# A helical minibinder against a Nicotiana endonuclease/exonuclease/phosphatase domain

An aspartate sits on a surface helix of the target, with an asparagine one turn before it and a histidine one turn after. A neighboring helix carries exposed isoleucines and tyrosines. The target is an endonuclease/exonuclease/phosphatase domain-containing protein from Nicotiana, and the minibinder has 92 residues. All structures and binding effects here are computed, not measured.

Target sequence: MDALIWNIRSVNTQQAFEMLIKSHRKNHYEFIGLMELMQQARTLEKYRNRIGFAQVIANVSNKIWAFIDEVYEVTVMYNLVQQLTLRLYHSETHVEFVLILVYAKCDAIERIELWDSLYYMASDMTIPWLVGGDFNVIWDEEEKIGGLLVHLNEIDDFRHSINTCNLSDLGFKGSIFTWSNGRAEEDCIFKRLDRCVANAEFQQIFPGIEVQHLAKIGSDHSPMQLRCDIKKPPVKKPFRFLNFLVEHASFKEVVKQNWNADFSANPYVLFNHKLKKVKKALSGWSKSTYGDIFQKIASLEEVVIVHEAEFEANPTKQNRQRLQNVQAELIRYLALEEKYWKQKSGMS

Starting binder: GDDEELEELERELEEAVALLTKFIDYSQYRIRAARKRLADAEEALRREDTPERRKKVRALKLLLRRAQRLYRMFREDRAEARRRLREVRRRR

Predicted complex (target, then binder):
């Protein structure tokens, strides 16, 4: 499974969406989970068609949107304010797992409803399950630079939830920080707010899991690219135990009555070796308008990663301006690419 | 047959009792944690009455009520599952 999970919060939703389309065109995702798209629910089908997915589902708060390839049979298990729980069955490989998209509240007390929901719904689950998204909390102080000290109760609530659910962090490549406030010097804040966690059963069916933190283009959050290699299909585990409690009228009623609310954030990393090589290679390439646009976009994505690294290591006003300049250049080329595809497809 | 169905039902009821016991313990933990946080938040509100501190006290009161409601529900459900388990064991 190739998937993207992204808090796409932006001051310019069109620019963030262009980056999403670019990433999907390159990677051919089977699943896209978005948080904070900030669009009306009545536009779900419009976005499904523009991205090119067979299925779209929004959670009750309209803060989580899931785009799902037709290869998956999908069942909505739970639809709550801070999470969307989907059972996915791959029609070709017969792989079955649960995927939970999270968009946690900025307020620590409100997040406790999310932690409780994970514990009661899935802590004893014997099938493969993955939880991914914006948890809006760090695991420890190494996952943050700047800002106010995080209250230990918030971190302890998060650690308790993950540990009692028997989940483990899938790790990442790229910058540890998935969010930045974009400010310079003593006002800068960097945090790891976005992650993927899974149980042992999920890691057994996907032994080659890789999470990549991508560049923050169009959002103050890094997209998480998830690549899962398929092993042999797992033996199906009994689902009846979870279904017994899920179907219990008192539990369903409490879930319906008690869970509502929202909020966000972002950041990046990497290096100057690739930048020098990419700049040299691009100067030597043939200049067709079509080839030049796509090659320039690929080059600029690498350059943005390098400038994100420089800003994270030394968040001066100068390094912020350099990062913003390269981001603006990439956005211009994404707009050129969008015009090209509209002309080629006959779309207006 | 009927004997296989009763054995399966017994296993399911045993698993339900064990899971509900975990949920009772977790909801007790949440009740204790919410009471402690509420006491601290009420003390802070007494020192300085602000809209943020009033909101925090209200949120913690709701959190405590939810945890207490879940605790009562899980206890009732476990009692019912134990009753059914005794009946199934008597029939076997």
């Amino acid at each position: 499974m190739d998937a993207l999970i992204w808090n796409i919060r932006s001051v310019n939703t069109q620019q963030a969406f262009e980056m999403l389309i670019k990433s999907h065109r390159k990677n051919h995702y089977e699943f896209i989970g978005l948080m904070e798209l900030m669009q009306q629910a009545r536009t779900l089908e419009k976005y499904r068609n523009r991205i090119g997915f067979a299925q779209v589902i929004a959670n009750v708060s309209n803060k989580i949107w899931a785009f799902i390839d037709e290869v998956y049979e999908v069942t909505v298990m739970y639809n709550l304010v801070q999470q969307l729980t989907l059972r996915l069955y791959h029609s070709e490989t017969h792989v079955e797992f649960v995927l939970i998209l999270v968009y946690a509240k900025c307020d620590a007390i409100e997040r406790i409803e999310l932690w409780d929901s994970l514990y009661y719904m899935a802590s004893d689950m014997t099938i493969p399950w993955l939880v991914g998204g914006d948890f809006n909390v760090i695991w420890d102080e190494e996952e943050k630079i700047g800002g106010l000290l995080v209250h230990l109760n918030e971190i302890d609530d998060f650690r308790h939830s993950i540990n009692t659910c028997n989940l483990s962090d899938l790790g990442f490549k790229g910058s540890i920080f998935t969010w930045s406030n974009g400010r310079a010097e003593e006002d800068c804040i960097f945090k790891r707010l976005d992650r993927c966690v899974a149980n042992a059963e999920f890691q057994q069916i996907f032994p080659g899991i890789e999470v990549q933190h991508l560049a923050k283009i169009g959002s103050d959050h890094s997209p998480m690219q998830l690549r899962c290699d398929i092993k042999k299909p797992p033996v199906k585990k009994p689902f009846r135990f979870l279904n017994f409690l899920v179907e219990h009228a008192s539990f369903k009623e409490v879930v319906k009555q008690n869970w509502n609310a929202d909020f966000s954030a972002n950041p990046y990393v990497l290096f100057n070796h690739k930048l020098k090589k990419v700049k040299k290679a691009l100067s030597g390439w043939s200049k067709s308008t079509y080839g030049d646009i796509f090659q320039k976009i690929a080059s600029l994505e690498e350059v943005v990663i390098v400038h994100e690294a420089e800003f994270e290591a030394n968040p001066t006003k100068q390094n912020r301006q350099r990062l913003q300049n390269v981001q603006a250049e990439l956005i211009r080329y994404l707009a050129l690419e969008e015009k090209y595809w509209k002309q080629k497809s006959g779309m207006s | 047959g009927d004997d296989e169905e009763l054995e399966e039902l017994e296993r399911e009821l045993e698993e339900a009792v064990a899971l509900l016991t975990k949920f009772i313990d977790y909801s007790q933990y949440r009740i204790r944690a919410a009471r402690k946080r509420l006491a601290d938040a009420e003390e802070a509100l007494r020192r300085e009455d602000t809209p943020e501190r009033r909101k925090k006290v209200r949120a913690l009161k709701l959190l405590l009520r939810r945890a207490q409601r879940l605790y009562r529900m899980f206890r009732e459900d476990r009692a019912e599952a134990r009753r059914r388990l005794r009946e199934v064991r008597r029939r076997r």

Every mutation is in the binder, and every residue numbered above 100 belongs to the target. Each mutant is built on, and compared with, the best design so far, called the template.

## Both binder helices along the site

The first mutant combines M73N and F74Y on helix 2. Met73 has no lasting contact, while Phe74 rests against the target's Tyr120. It seems from the prediction that the pair is strongly unfavorable to binding. The mutant cannot be placed reliably, so contacts offer no explanation, and the template stays.

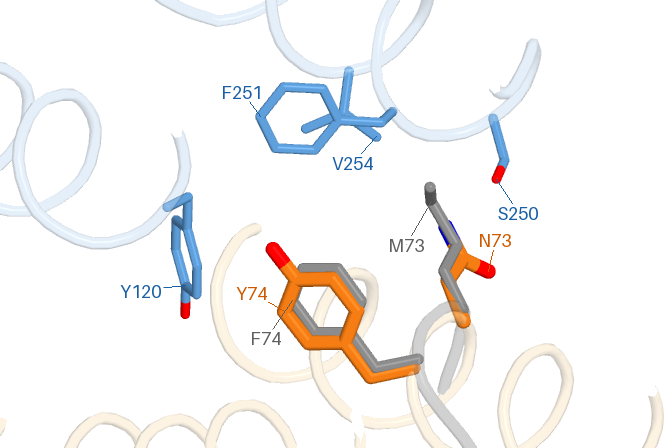
M73N and F74Y laid onto the template's pose near Tyr120, Ser250, Phe251 and Val254, with old side chains gray, new ones orange and target residues blue. In every panel, a dashed line is a polar contact in that particular model; the text follows the consensus of the predictions, so the two can differ.

Next come R37E on helix 1 and L63F on helix 2. Arg37 forms a salt bridge with Asp157 and hydrogen-bonds to the Asn153 backbone, and Leu63 touches Ile112. When the pair is modeled, the complex is greatly destabilized. No dependable pose emerges. A glutamate facing Asp157 may be repelled, though L63F could also contribute.

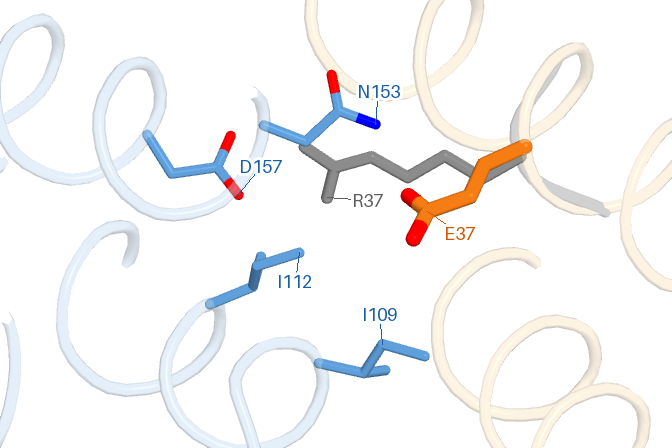
R37E laid onto the template's pose, with Ile109, Ile112, Asn153 and Asp157.

K22D and F23L alter neighbors on helix 1. Lys22 grazes Tyr119, and Phe23 lies against Tyr119, Tyr120 and Leu245. My read on the pair: probably a large loss in predicted affinity. The placement is again too uncertain to show why, and neither mutation is kept.

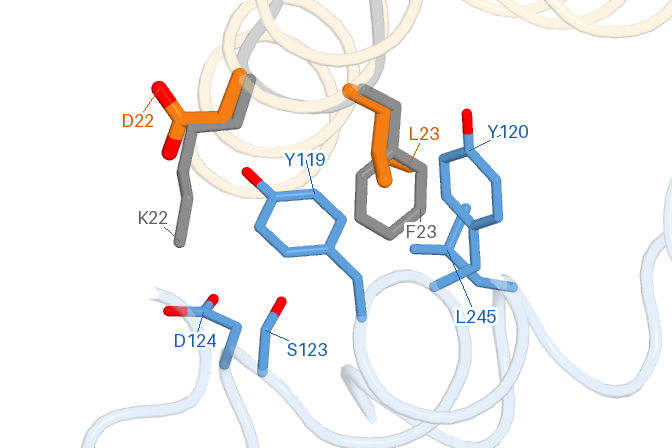
K22D and F23L laid onto the template's pose, with Tyr119, Tyr120, Ser123, Asp124 and Leu245.

F23N and R37M replace the phenylalanine against those tyrosines and the arginine paired with Asp157. With these mutations, the predicted affinity rises, and the mutant becomes the template. The binder shifts: Asn23 hydrogen-bonds to Tyr119, and Met37 meets Ile112 and Asn153. Arg30 and Arg66 lose their salt bridges to Asp116, and Leu70 leaves Tyr120. The new seating may suit the surface better, but the credit cannot be divided.

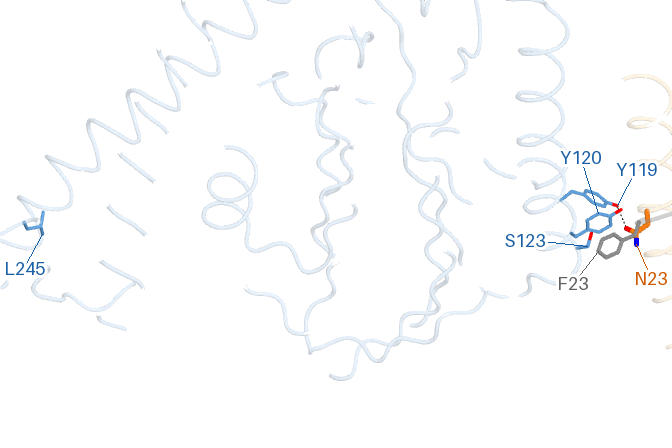
F23N with Tyr119, Tyr120, Ser123 and Leu245.

## Around Asn153, Asp157 and His160

M37Y exchanges the methionine lying against Ile112 and Asn153. With tyrosine in its place, affinity is predicted to increase, and M37Y is carried forward. Tyr37 touches Ala108, Ile109, Ile112, Asn153 and Asp157, and hydrogen-bonds to Asp157 and the Asn153 backbone. Tyr29 also gains a bond to the Asp156 backbone. Tyrosine likely suits this boundary between nonpolar and polar surface because it offers both a broad ring and a hydroxyl.

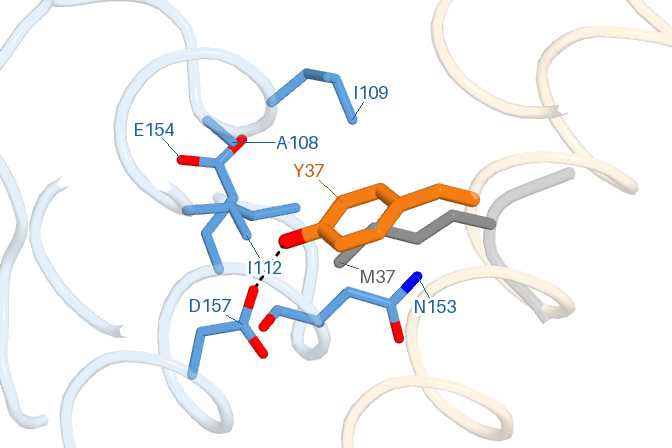
M37Y with Ala108, Ile109, Ile112, Asn153, Glu154 and Asp157.

Y29F comes with A59K. Tyr29 leans on His160 and hydrogen-bonds to Asp157 and the backbone of Asp156 and Asp157, while Ala59, on helix 2, has no regular partner. The pair seems inconsequential for predicted binding, so the template stays. Phe29 loses the hydrogen bonds but lies against Asp157 and His160, and Lys59 reaches Ile109. Either the ring does most of the work at 29, or the lysine offsets a loss.

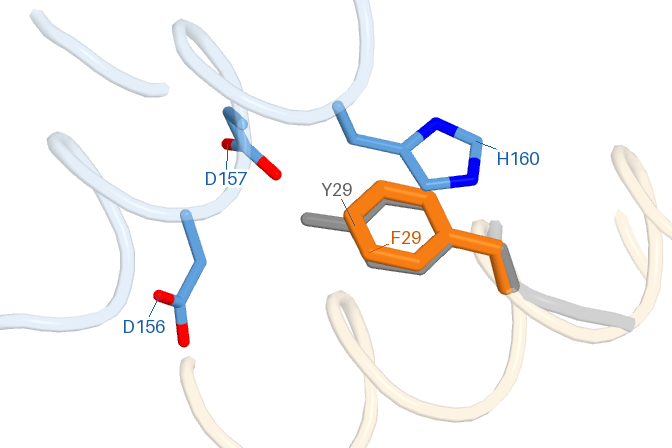
Y29F with Asp156, Asp157 and His160.

A59K is now paired with A33Q, replacing an alanine that only brushes Asp157. When this mutant is modeled, the complex is stabilized, and both mutations enter the template. Gln33 hydrogen-bonds to Asp157 and the Asn153 backbone, and Lys59 again lies against Ile109. The amide plausibly reaches polar partners that a methyl group cannot, although neither mutation is tested alone.

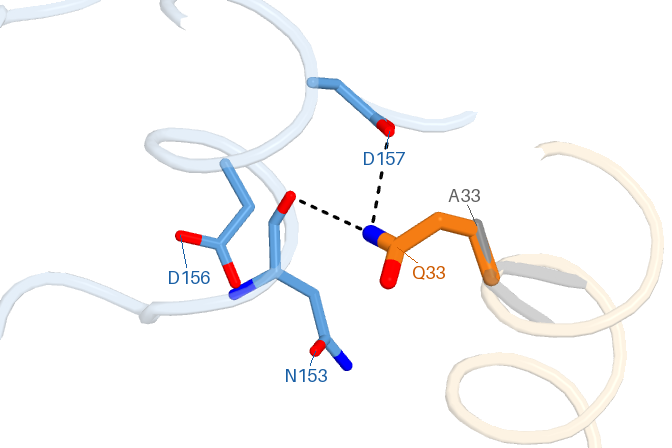
A33Q with Asn153, Asp156 and Asp157.

Y29R and F74I replace the rings against His160 and Tyr120, the former also hydrogen-bonded around Asp157. My read here: probably a steep fall in predicted affinity. Arg29 keeps only the His160 contact, and Ile74 hardly reaches Tyr120. The binder shifts, bringing Leu19 onto Ser123 and both Asn23 and Tyr26 onto Tyr120. Gln33 and Lys36 lose contacts with Asn153, and Asn23 loses its backbone bond with Tyr119. The rings may help hold the binder in register.

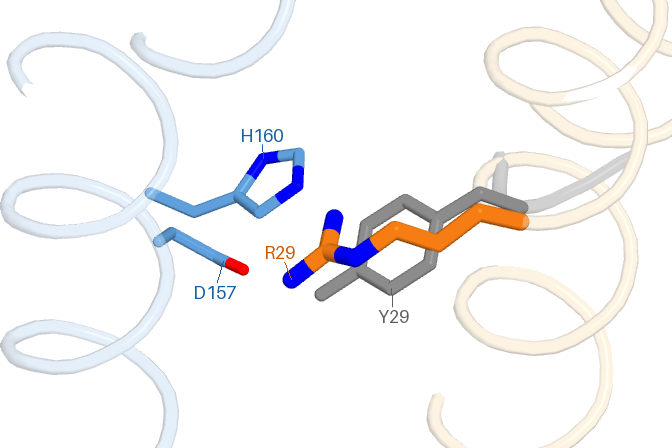
Y29R with Asp157 and His160, the old binder laid onto the new pose.

N23F and Y37R restore two starting residues. In the template, Asn23 bonds to Tyr119, and Tyr37 spans the isoleucines while bonding to Asp157 and the backbone of Asn153 and Glu154. With the pair, the computed affinity falls sharply. Phe23 touches Tyr119, Ser123 and Thr164. Arg37 bridges to Asp157 and bonds to Asn153 but leaves the isoleucines, Gln33 loses its hydrogen bonds, and Lys59 leaves Ile109. Salt bridges from Arg30 to Asp116 and Arg66 to Glu113 apparently cannot compensate.

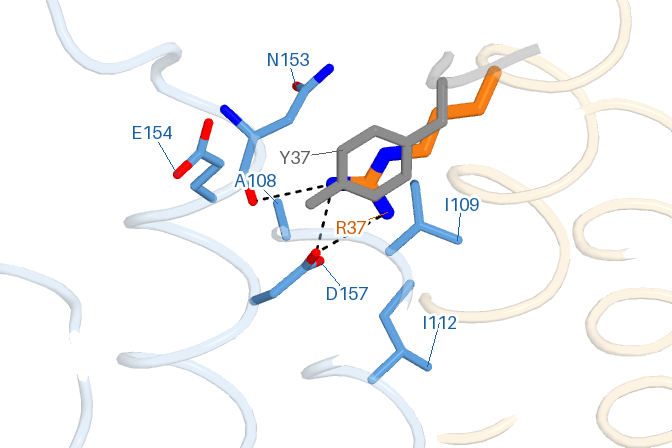
Y37R with Ala108, Ile109, Ile112, Asn153, Glu154 and Asp157.

## The flanks at Tyr120 and Ile109

L19S and F74M change a helix 1 leucine that skims Ser123 and the phenylalanine against Tyr120. With both in place, affinity is expected to decrease, so the template stands. Neither new residue holds a contact, and Asn23 loses its backbone bond with Tyr119, although Arg30 gains Asp116. A flexible methionine may be a poor substitute for a ring beside Tyr120, but L19S could share the cost.

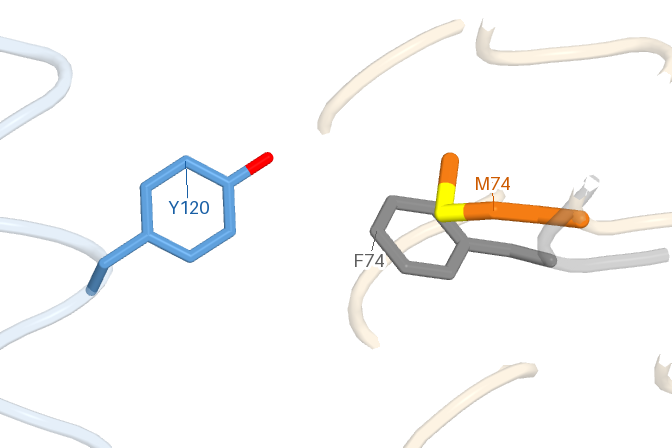
F74M with Tyr120.

L60F enlarges a helix 2 leucine that rests on Ile109. It seems that this mutation is unfavorable to predicted binding, and it is dropped. Phe60 still touches Ile109, so the contacts do not explain the loss. The ring may simply fit less well.

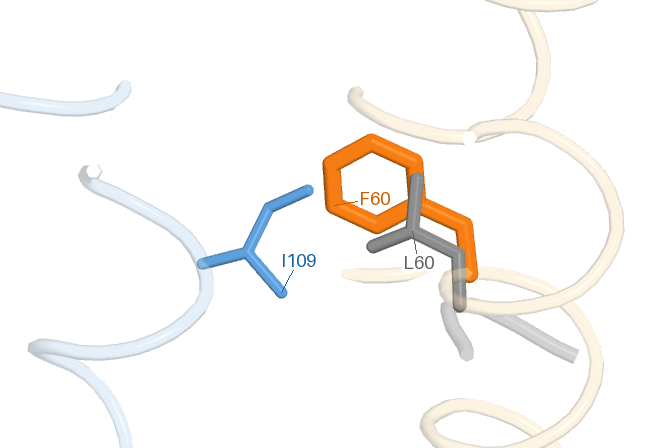
L60F with Ile109.

## Helix 1 side chains facing Asp157 and Tyr119

Q33A and F74I replace the glutamine bonded to Asn153 and Asp157 and the ring on Tyr120. When they are modeled, the complex is destabilized. Neither Ala33 nor Ile74 keeps a contact, and Tyr29 loses its bonds to the target backbone, while Asp40 gains one to Asn153. Both new side chains are probably too short to reach the former partners.

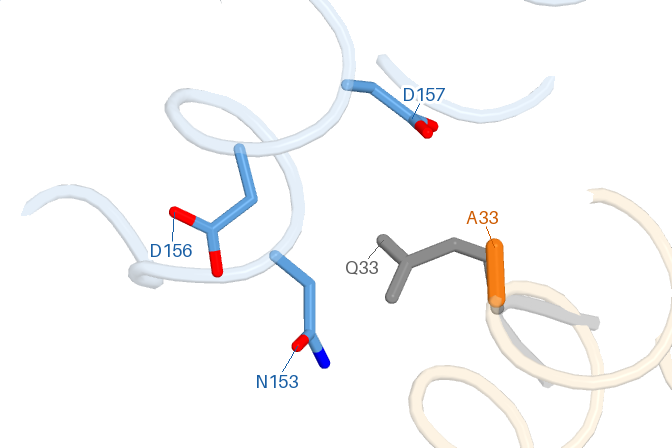
Q33A with Asn153, Asp156 and Asp157.

Q33R changes only that glutamine, with its bonds to Asp157 and the Asn153 backbone. My read on Q33R: probably a loss in predicted affinity. Arg33 engages Asn153 closely and forms a salt bridge with Asp157, and Arg30 gains one with Asp116. However, Tyr29 loses its bonds to the Asp156 and Asp157 backbone. The longer side chain may disturb the local fit by more than its charge repays.

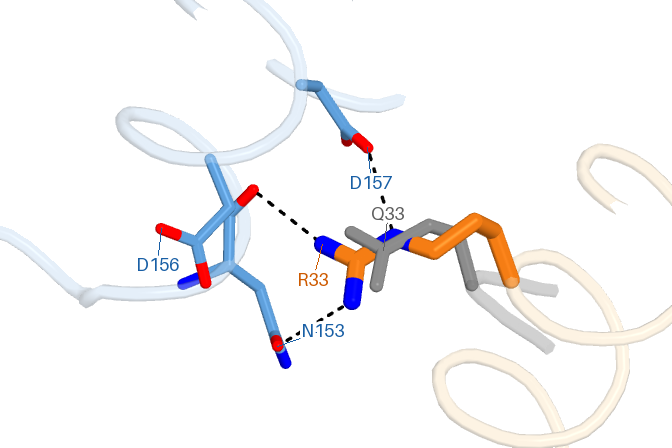
Q33R with Asn153, Asp156 and Asp157.

Y29K and D40E replace the tyrosine against Asp157 and His160 and an aspartate just within reach of His151 and Asn153. With this pair, the modeled affinity falls. Neither new residue finds a steady partner. Arg30 loses Asp157, and Asn23 trades its Tyr119 bonds for contact with Tyr120, while Leu19 settles on Ser123 and Asp124. Losing the ring at 29 may loosen helix 1, though D40E is not separately tested.

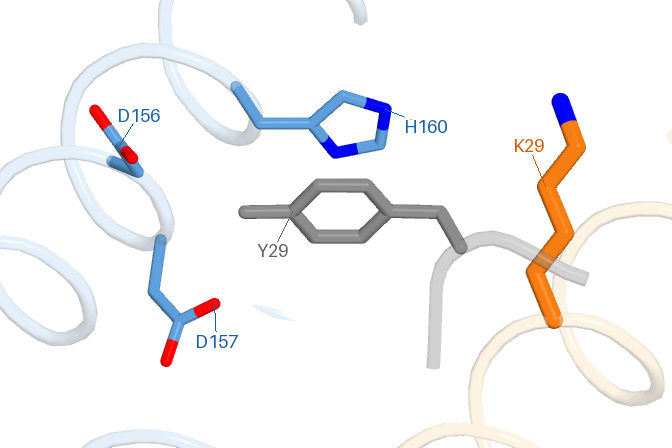
Y29K with Asp156, Asp157 and His160.

Y29W changes the same tyrosine, and R66H replaces a helix 2 arginine in marginal contact with Asp116. Given both mutations, predicted affinity will probably decrease. Trp29 lies against Asp156 and His160 without the tyrosine's hydrogen bonds, and His66 has no stable contact. Arg30 gains Asp116, and Leu63 meets Ile112. Phenylalanine also lacked those bonds and was tolerated, so tryptophan's bulk or R66H may be responsible.

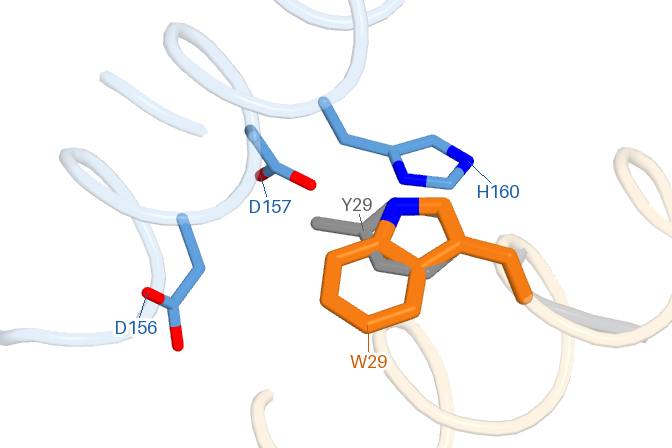
Y29W with Asp156, Asp157 and His160.

N23H and Q33K replace the amides bonded to Tyr119 and to Asn153 and Asp157, respectively. The prediction suggests that the pair is unfavorable to binding, and the template stays. His23 keeps the Tyr119 bonds and also touches Tyr120. Lys33 bonds to Asn153 but not Asp157, and Tyr29 loses its bond to the Asp157 backbone. The resemblance to Q33R points toward the lysine, without clearing the histidine.

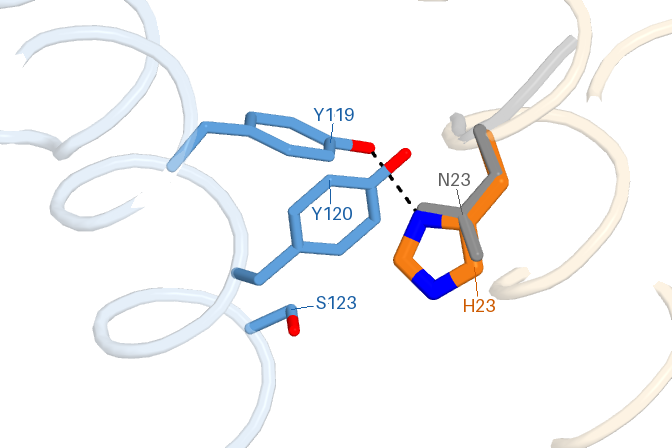
N23H with Tyr119, Tyr120 and Ser123.

## What the target wants

The best design is the A33Q and A59K mutant, which carries F23N, A33Q, R37Y and A59K relative to the start. It is predicted to bind far better than the starting binder, with a confidently modeled interface.

Final binder: GDDEELEELERELEEAVALLTKNIDYSQYRIRQARKYLADAEEALRREDTPERRKKVRKLKLLLRRAQRLYRMFREDRAEARRRLREVRRRR

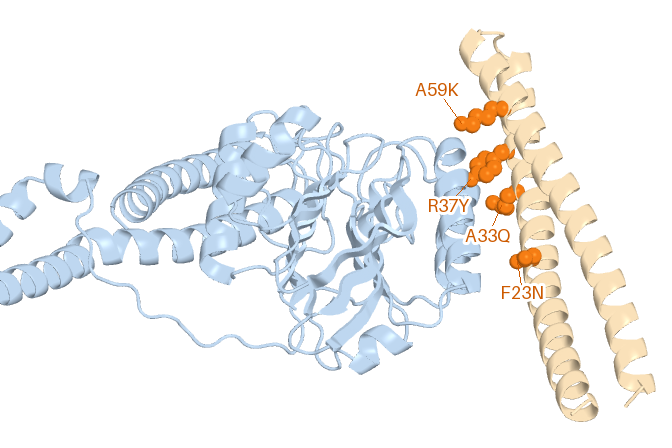
The final complex, with the target pale blue, the binder pale orange and side chains that differ from the start as orange spheres.

The predictions favor a helix 1 that surrounds the target's Asp157 with mostly neutral hydrogen-bonding side chains. The clearest preference is tyrosine at 37, covering Ile109 and Ile112 while bonding to Asp157 and the nearby backbone. Glutamine is favored at 33, and a ring at 29 against His160, either tyrosine or possibly phenylalanine. Asparagine at 23 bonds to Tyr119, though it is only tested alongside other changes. Tyr26 against Asp116, Tyr119 and His160, and Arg30 paired with Asp157, also carry the interface but are never varied.

On helix 2, the predictions favor leucine over phenylalanine at 60, where it joins Lys56 and Lys59 around Ile109. They also favor keeping Phe74 against Tyr120, although every replacement there comes with a second mutation.

The predictions discourage answering this acidic surface with more positive charge at 29, 33 or 37, and glutamate at 37 is also suspect. An added salt bridge does not guarantee a gain: the one between Arg30 and Asp116 recurs in mutants predicted to bind less well. They favor side chains that fit while leaving their neighbors' contacts intact.